Antibody Fv variants against a bacterial NUDIX domain-containing protein

Target sequence: MVPLARAPLIPTAVAEGFVFHHSKPDHLMMTLSLVKDAYIPHYASHYIGAGGVVIDEQERLLVVSERYRRDNSWPHWKLPGGALHQGESLVEAAIREVREETGVATRFCHLAAFRHWHGYRYGKSDIYMVCRLAPLSTDIRKEDREIDRCEWMPLRTYLETEQVHEFNKSIVRAALADDHLVPGSLPTMSLPGKHEFFCHPAFEQARSAESN

Starting Fv, numbered sequentially along each chain: VH: EVQLQESGPSLVKPSQTLSLTCSVTGDSKTDYSWSWIRKFPGNKLEYMGYILFKGYISYHPSLKSRISITRDTSKNQYYLQLNSVTTEDTATYYCASGIGKVWGAGTTVTVSS VL: DIVLTQSPATLSVTPGDSVSLSCRASQSVRNYLHWYQQKSHESPRLLIKYASQSASGIPSRFSGSGSGTDFTLSINSVETEDFGMYFCQQVVNSHDTFGGGTKLEIK

Predicted starting complex, target first:
Amino acid sequence: MVPLARAPLIPTAVAEGFVFHHSKPDHLMMTLSLVKDAYIPHYASHYIGAGGVVIDEQERLLVVSERYRRDNSWPHWKLPGGALHQGESLVEAAIREVREETGVATRFCHLAAFRHWHGYRYGKSDIYMVCRLAPLSTDIRKEDREIDRCEWMPLRTYLETEQVHEFNKSIVRAALADDHLVPGSLPTMSLPGKHEFFCHPAFEQARSAESN
Amino acid sequence: EVQLQESGPSLVKPSQTLSLTCSVTGDSKTDYSWSWIRKFPGNKLEYMGYILFKGYISYHPSLKSRISITRDTSKNQYYLQLNSVTTEDTATYYCASGIGKVWGAGTTVTVSS
Amino acid sequence: DIVLTQSPATLSVTPGDSVSLSCRASQSVRNYLHWYQQKSHESPRLLIKYASQSASGIPSRFSGSGSGTDFTLSINSVETEDFGMYFCQQVVNSHDTFGGGTKLEIK
């Protein structure tokens, strides 16, 4: 690796056959294969995001409109959500993003779907995780810098209004299905704080009955 | 273009179950909810409930104890059951697509002994 | 339940008149209010959605306005085909309710 303070060495490393691999604020990683045709693993290829499908007891969906849209007039309603932070669990990220954008506290219910997209920024792909959440309260305190509007919209209205992009409607339709993945455990793997496992409810029910 | 047609009995006895069918024809791929509404004598409209494309169902609270809405997607049909009917359930019953974009012709049901 | 009160119950007009029909909600429904027309022996027809948006294929003489609790359907230059019943519907919370209706009839 080349520390930021040693940046003048980069041209010399290139002349010696090193290639760029990845960078961080304080260094550049450069690599040289010492064995012909050796494989050096690529750096991370994906971003992970989470969207929260929050439905209250009145069958209203929590929705937001971003303040800075490419098209200020259409379409503008979507689910709250955003990117996972490094080391953050999916459950933590989904709950945090909803609270940050809307002020609504929630609990995680299940993983409903995900969308794999290969046209994301920096030549990367994106996985958008669709999380079903239950509200712990209905009071809204939107985040004013990035969020223009936030409201509880009836599900029927969300799915039919022209103010919602068809992709966002499809995500909610997927989250309304009965089939989903729930948090589970892998008892044969003792990795505290290192993983999350999501599985079909039938698998988790059978495992719980057998294990205890 | 979506077309809706209600069918079922025109006469039901008190305490029985009213069963109606909504048959859907035409292009329904853009419609995501299917509703039941009834119109009483005297022109009062009452919203009864809906079913979403994935089977999510919502009922008006006043009917929740005796209403059932179901579907058969292979037949493109939606069903209404209303249990324990009384003469006050005499009405014209409509099915509708979306938030009232398209309505069926309606079917009149009389509850009488 | 949210009560929608429509007034007047009956409105008698001559073709060519311009009229306004009122719908008042017992609590705010924001803009989640629809207007329907129903002629004798016909199914309801959606005229205005979300308080002010014209439905597909609806003549421009029909317009809607209002938000919150007070809503108006306006008909500029009533035509003979416009006589019939008019209903409002709120859709703010998935437990829809309808107004009692206004009958538009020839004077």
């Amino acid at each position: 690796m080349v520390p930021l303070a040693r940046a003048p060495l980069i041209p010399t490393a290139v002349a010696e056959g090193f290639v760029f691999h990845h960078s961080k604020p304080d260094h550049l990683m450069m690599t040289l294969s010492l064995v012909k045709d050796a494989y050096i693993p690529h750096y991370a290829s994906h971003y992970i995001g989470a969207g929260g499908v929050v439905i209250d007891e009145q069958e209203r969906l929590l929705v937001v409109s971003e303040r800075y849209r490419r098209d200020n007039s259409w379409p503008h309603w979507k689910l709250p959500g955003g990117a996972l932070h490094q080391g953050e669990s999916l459950v933590e990220a989904a709950i945090r993003e909803v609270r940050e954008e809307t002020g609504v506290a929630t609990r995680f219910c299940h993983l409903a779907a995900f969308r794999h997209w290969h046209g994301y920024r920096y030549g990367k792909s994106d996985i958008y995780m669709v999380c079903r959440l239950a509200p712990l309260s209905t009071d809204i305190r939107k985040e004013d810098r990035e969020i223009d509007r936030c409201e509880w919209m009836p599900l029927r209205t969300y799915l039919e209004t022209e103010q919602v992009h068809e992709f966002n409607k499809s995500i909610v339709r997927a989250a309304l299905a009965d089939d989903h993945l729930v948090p589970g455990s892998l008892p044969t793997m003792s990795l505290p704080g290192k993983h999350e496992f999501f599985c079909h409810p039938a698998f988790e029910q059978a495992r719980s009955a057998e294990s205890n | 273009e979506v077309q809706l047609q209600e069918s079922g009995p025109s006469l039901v006895k008190p305490s029985q179950t009213l069963s109606l069918t909504c048959s859907v024809t035409g292009d329904s791929k853009t419609d995501y909810s299917w509703s039941w509404i009834r119109k009483f004598p005297g022109n009062k409209l009452e919203y009864m409930g809906y079913i979403l494309f994935k089977g999510y169902i919502s009922y008006h609270p006043s009917l929740k104890s005796r209403i059932s809405i179901t579907r058969d997607t292979s037949k493109n049909q939606y069903y209404l059951q209303l249990n324990s009917v009384t003469t006050e359930d005499t009405a014209t019953y409509y099915c509708a697509s979306g938030i009232g974009k398209v309505w069926g012709a309606g079917t009149t049901v009389t509850v009488s002994s | 339940d949210i009560v929608l009160t429509q007034s007047p119950a009956t409105l008698s007009v001559t073709p060519g008149d311009s009229v306004s029909l009122s719908c008042r909600a017992s609590q705010s429904v924001r803009n989640y209010l629809h207007w329907y027309q129903q002629k004798s022996h016909e199914s309801p027809r959606l005229l205005i959605k979300y308080a002010s948006q014209s439905a597909s294929g609806i003549p421009s003489r029909f317009s809607g306005s209002g938000s919150g609790t007070d809503f108006t359907l306006s008909i500029n230059s009533v035509e003979t085909e416009d006589f019939g019943m008019y209903f409002c519907q709120q859709v703010v919370n998935s437990h829809d309710t309808f107004g009692g209706g206004t009958k538009l009839e020839i004077k």

All structures here were modeled, so every effect on binding is a prediction and not a measurement.

1. The first variant combined heavy-chain Tyr50Asn and Phe53Gly, both in CDR-H2. Tyr50 had hydrogen-bonded to target Glu59 and packed against Arg156, while Phe53 had rested on target Arg173. The pair was predicted to be tolerated, and the baseline stayed as it was. Asn50 only grazed Arg156, and Gly53 made no lasting contact. Elsewhere, heavy-chain Leu52 reached Arg156 and light-chain Asn93 and Ser94 engaged target Gln58, which may have offset the loss of the rings.

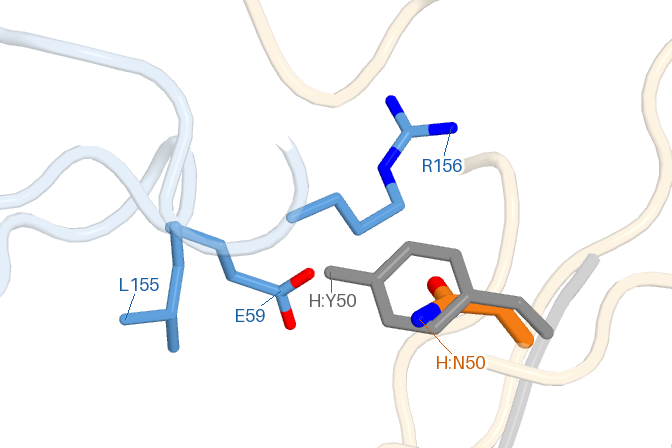
Heavy-chain Tyr50Asn near target Glu59, Leu155 and Arg156, with the old side chain in gray, the new one in orange and target residues in blue. Here and below, any dashes link polar atoms that lie close in one sampled model; the text follows the consensus of the predictions, so the two can differ.

2. Heavy-chain Lys54Val replaced a CDR-H2 lysine that had no consistent contact with the target. The swap was predicted to boost binding, and this variant became the baseline. Val54 settled against target Leu176 and Ala177 at the end of a helix, and heavy-chain Tyr56 gained a hydrogen bond to target Glu59. A compact nonpolar side chain probably suited this hydrophobic patch better than a flexible, charged one, particularly with positive target Arg173 nearby.

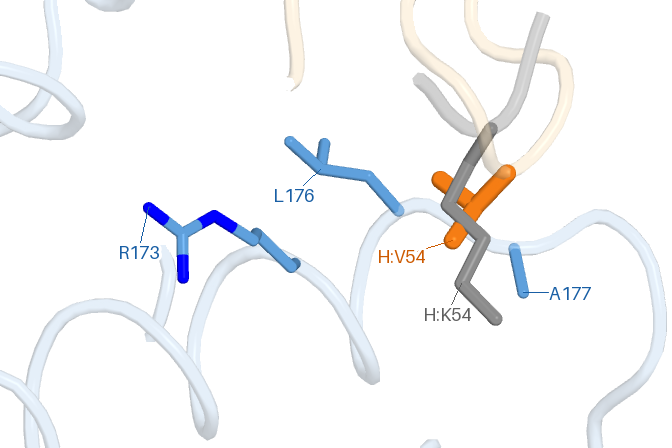
Heavy-chain Lys54Val beside target Arg173, Leu176 and Ala177.

3. Light-chain Val92Tyr and Ser94Leu were made together in CDR-L3. Val92 had only brushed target Arg60 and Pro154, and Ser94 had lain against target Glu59. The predicted effect was positive, and both swaps were carried forward. Tyr92 packed against Arg60 and Pro154, while Leu94 covered Gln58 and Glu59 and hydrogen-bonded to Gln58 through its backbone. Light-chain Asn93 switched its hydrogen bond from Gln58 to Arg60. The larger side chains plausibly filled out a loose part of the interface, though their shares could not be separated.

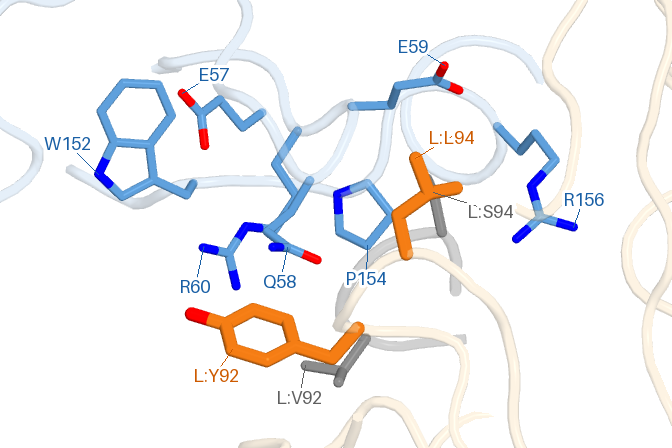
Light-chain Val92Tyr and Ser94Leu with target Gln58, Glu59, Arg60 and Pro154.

4. In CDR-L1, light-chain Tyr32His altered a residue that had hydrogen-bonded to target Glu151 and packed against Pro154 and Thr157. Affinity was expected to stay about the same, so the baseline kept tyrosine. His32 preserved the packing and hydrogen-bonded to Thr157 instead of Glu151. A smaller polar ring could apparently do much the same job.

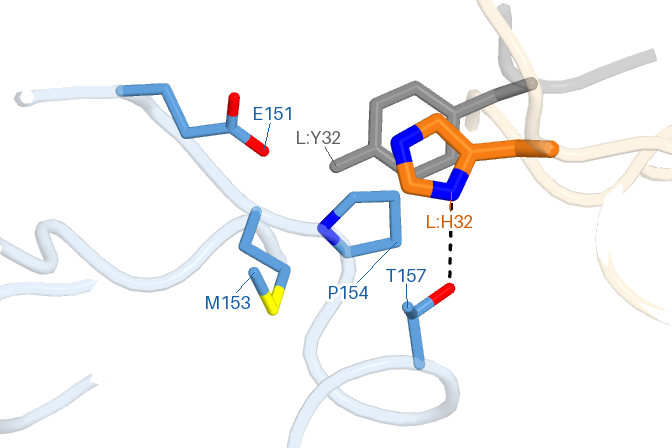
Light-chain Tyr32His among target Glu151, Met153, Pro154 and Thr157.

5. Heavy-chain Tyr50Ser was paired with heavy-chain Leu52Phe. Tyr50 had spanned target Glu59 and Arg156, and Leu52 had touched target Leu159. This variant was predicted to diminish binding and was dropped. Phe52 spread across target Leu155, Arg156, Leu159 and Leu176, but Ser50 lost the Glu59 bond and hardly reached Arg156. Heavy-chain Ile99 also slipped off Arg156. Thinner packing around that arginine or crowding by phenylalanine could have been responsible; either way, wider contact at position 52 was not enough.

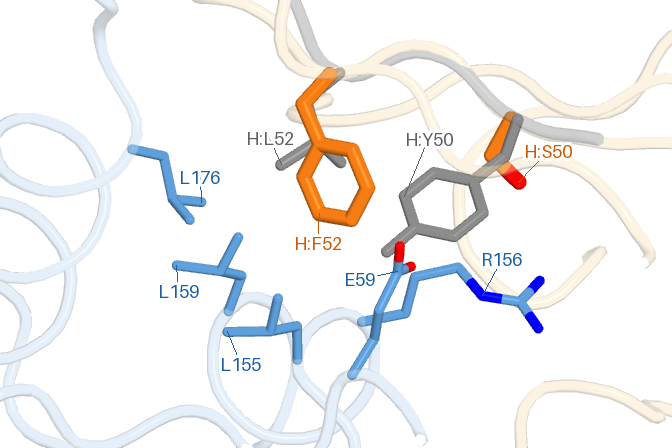
Heavy-chain Tyr50Ser and Leu52Phe facing target Glu59, Leu155, Arg156, Leu159 and Leu176.

6. Light-chain Leu94Val shortened the CDR-L3 residue that lay on target Gln58 and Glu59 and bonded to Gln58 through its backbone. The predicted effect was neutral, and leucine remained. Val94 kept the packing and formed a backbone-to-backbone hydrogen bond with Gln58. Because such a bond uses no side-chain atoms, the exact size of the aliphatic group probably mattered little.

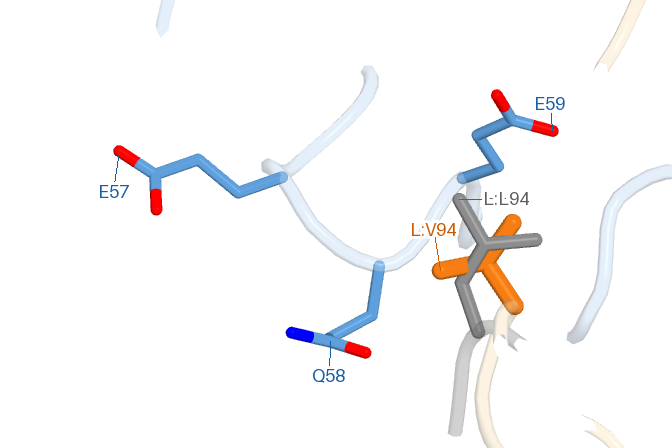
Light-chain Leu94Val next to target Glu57, Gln58 and Glu59.

7. Heavy-chain Ser33Arg, in CDR-H1, accompanied heavy-chain Tyr50Gln. Both original residues had packed against target Arg156, and Tyr50 had also bonded to Glu59. The combination was expected to reduce affinity sharply and was not kept. Arg33 formed a salt bridge with target Glu160 but put its positive charge close to Arg156. Gln50 made only glancing contact with that arginine, and heavy-chain Ile99 no longer packed on it. Charge repulsion, together with lost packing, likely outweighed the new salt bridge.

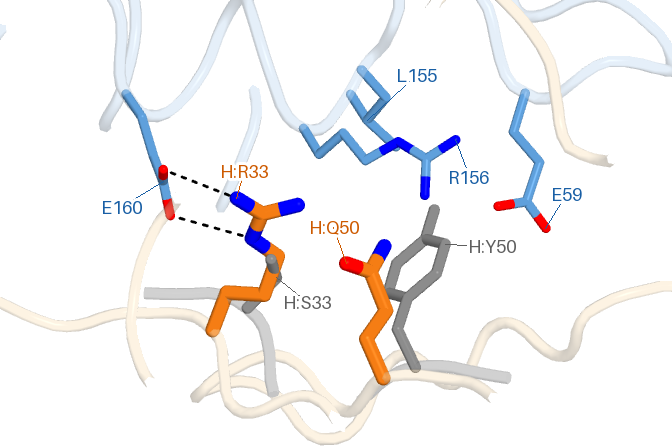
Heavy-chain Ser33Arg and Tyr50Gln around target Glu59, Arg156 and Glu160.

8. Heavy-chain Phe53Asp was combined with light-chain Asn31Gln in CDR-L1. Neither old residue held a stable target contact in the baseline. This variant was expected to enhance affinity and became the new baseline. Asp53 formed a salt bridge with target Arg173, while Gln31 merely skimmed target Glu151. Heavy-chain Tyr32 also packed against Arg173 and hydrogen-bonded to target Glu166. Charge pairing with the helix seemed the likelier explanation, but neither swap was tested alone.

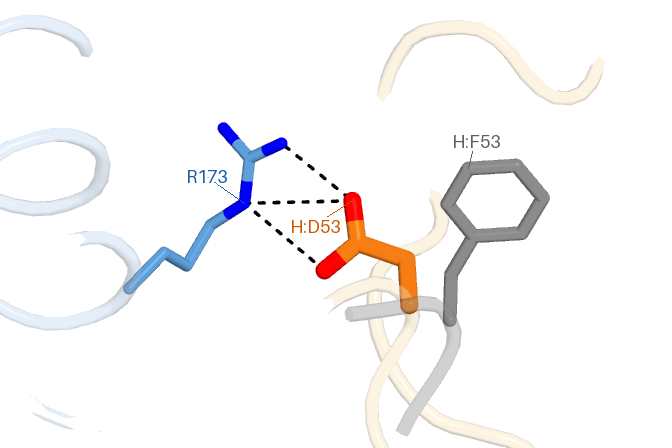
Heavy-chain Phe53Asp with target Arg173.

9. Heavy-chain Tyr50Lys and light-chain Tyr92His replaced tyrosines on both chains. The first had contacted target Glu59 and Arg156, and the second target Arg60 and Pro154. Together they were predicted to be severely damaging, and the baseline stood. Lys50 made a salt bridge with Glu59 and still lay against Arg156, but His92 barely reached its former partners. Heavy-chain Ile99 lost its backbone hydrogen bond to target Glu160. A positive charge beside Arg156 may again have been costly, although the looser fit at light-chain position 92 could have contributed.

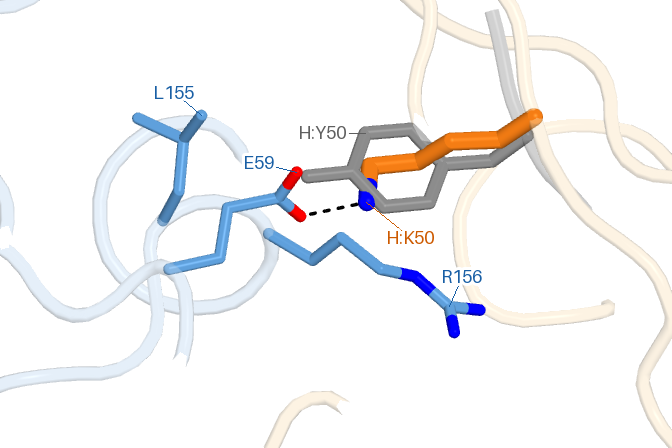
Heavy-chain Tyr50Lys near target Glu59, Leu155 and Arg156.

10. Light-chain Tyr32Arg was made on its own. The tyrosine had bonded to target Glu151 and packed along Met153, Pro154 and Thr157. The predicted effect was strongly negative, so tyrosine was retained. Arg32 gained a salt bridge to Glu151 and a hydrogen bond to the backbone of target Trp152, but left Thr157. Light-chain Tyr92 came away from Arg60 and Pro154, and light-chain Leu94 lost its bond to Gln58. Since histidine had been accepted here, a ring may fit this site in a way that a long, charged side chain could not without disturbing CDR-L3.

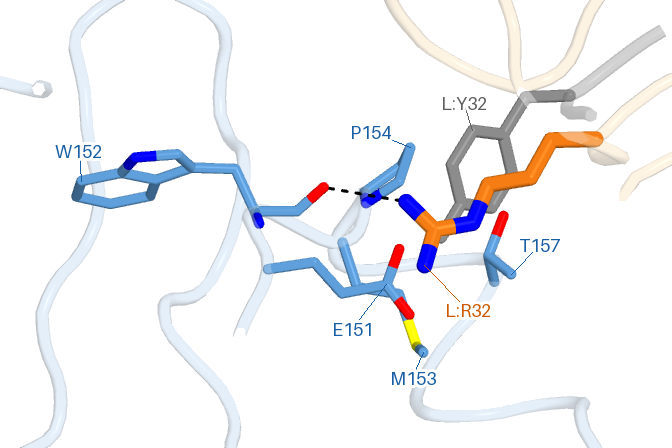
Light-chain Tyr32Arg along target Glu151, Trp152, Met153, Pro154 and Thr157.

11. Light-chain Tyr50Ser, in CDR-L2, was tried with light-chain Tyr92Arg. Tyr50 had rested on target Thr157, and Tyr92 on target Arg60 and Pro154. Little change in binding was predicted, and neither swap was adopted. Ser50 lost steady contact with the target, and Arg92 brought a like charge near Arg60. These contacts did not explain the neutral result, which suggested that neither tyrosine was indispensable.

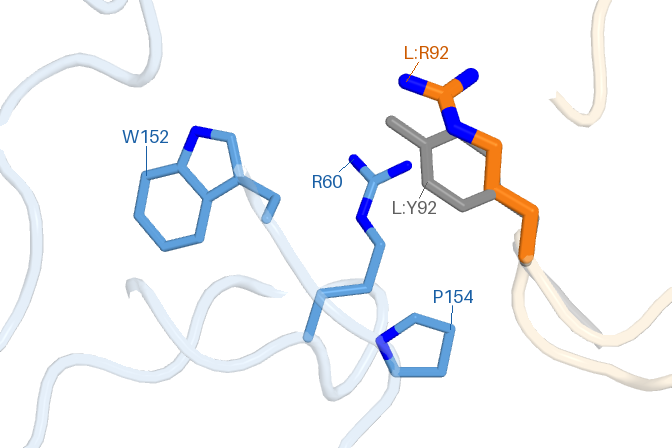
Light-chain Tyr92Arg near target Arg60, Trp152 and Pro154.

12. Heavy-chain Tyr50Met was joined by heavy-chain Val54Asn. Tyr50 had engaged target Glu59 and Arg156, while Val54 had nestled against target Arg173, Leu176 and Ala177. The variant was predicted to diminish binding and was set aside. Met50 stayed on Arg156 but had no hydroxyl for Glu59. Asn54 traded its nonpolar packing for a hydrogen bond to the Arg173 backbone. Uncovering the hydrophobic patch was a plausible cost, consistent with variant 2, though the methionine may have shared the blame.

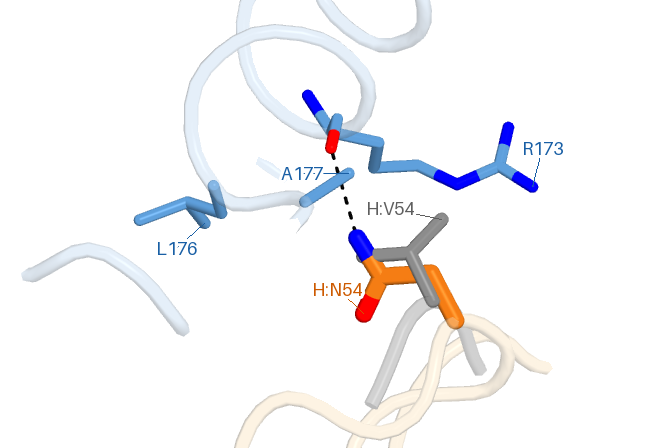
Heavy-chain Val54Asn beside target Arg173, Leu176 and Ala177.

13. Light-chain Arg30Thr replaced a CDR-L1 arginine that had formed a salt bridge with target Glu151. The swap was predicted to be tolerated, leaving the baseline unchanged. Thr30 had no persistent contact, while light-chain Tyr92 gained a hydrogen bond to target Arg60 and left Pro154. The salt bridge may have been worth little, as is common where water competes for the charges.

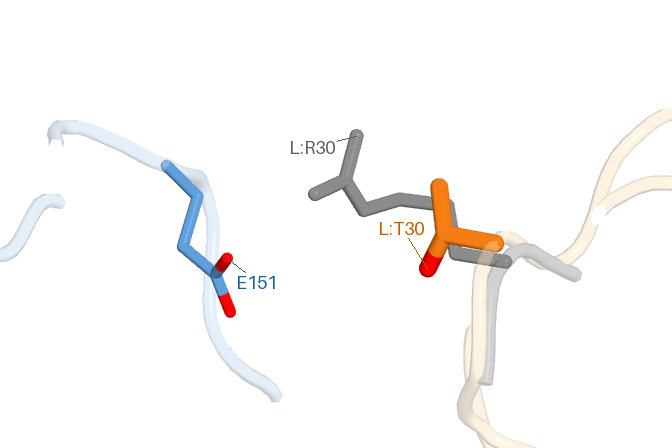
Light-chain Arg30Thr with target Glu151.

14. Light-chain Arg30Gly was combined with light-chain Asn93Thr. Arg30 had paired with target Glu151, and Asn93 had hydrogen-bonded to target Arg60. No clear shift in affinity was expected, and the baseline was kept. Gly30 made no sustained contact, and Thr93 only brushed target Gln58. Both of the lost polar interactions therefore appeared dispensable.

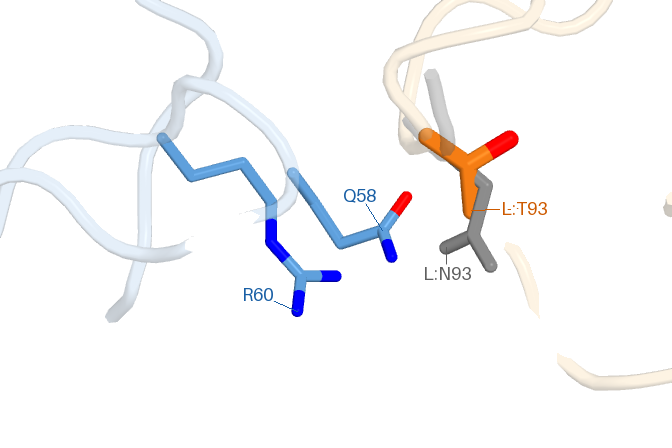
Light-chain Asn93Thr near target Gln58 and Arg60.

The best design overall was variant 8, carrying heavy-chain Phe53Asp and Lys54Val with light-chain Asn31Gln, Val92Tyr and Ser94Leu. It was predicted to bind far better than the starting Fv, and its interface was modeled with confidence.

Final sequence: VH: EVQLQESGPSLVKPSQTLSLTCSVTGDSKTDYSWSWIRKFPGNKLEYMGYILDVGYISYHPSLKSRISITRDTSKNQYYLQLNSVTTEDTATYYCASGIGKVWGAGTTVTVSS VL: DIVLTQSPATLSVTPGDSVSLSCRASQSVRQYLHWYQQKSHESPRLLIKYASQSASGIPSRFSGSGSGTDFTLSINSVETEDFGMYFCQQVYNLHDTFGGGTKLEIK

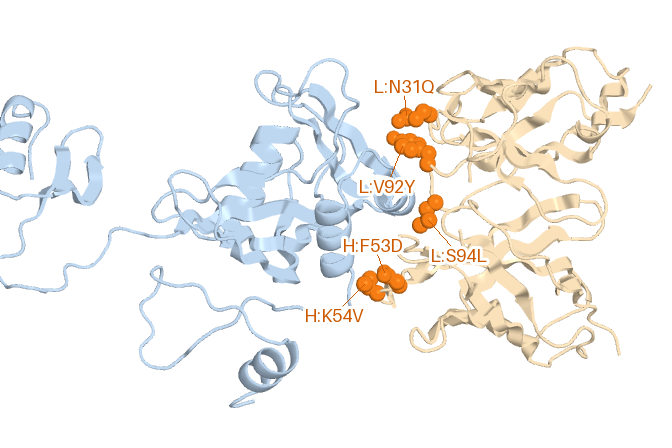
The whole final complex, with the target in pale blue, the binder in pale orange and side chains that differ from the start as orange spheres.

The predictions favored a binder that enclosed target Arg156, using heavy-chain Tyr47, Tyr50 and Ile99 and a salt bridge from light-chain Asp96, while heavy-chain Tyr50, Tyr56 and Ser58 hydrogen-bonded to target Glu59. Tyrosine was the safest choice at heavy-chain position 50, although its replacements were never tested alone and the asparagine variant broke even. Along the target's helices, the models favored a compact nonpolar residue at heavy-chain position 54 against Leu176 and Ala177 and, less certainly, an acidic one at position 53 facing Arg173.

On the light chain, the predictions favored a ring at position 32 over target Pro154 and Thr157, and leucine or valine at position 94 against target Gln58 and Glu59. Tyrosine suited position 92 without being essential, and positions 30, 50 and 93 were permissive. The changes to avoid were positive residues at heavy-chain positions 33 and 50 beside target Arg156, arginine at light-chain position 32, and probably a polar residue at heavy-chain position 54. Each of those positive residues gained a salt bridge, yet belonged to a variant predicted to bind far worse.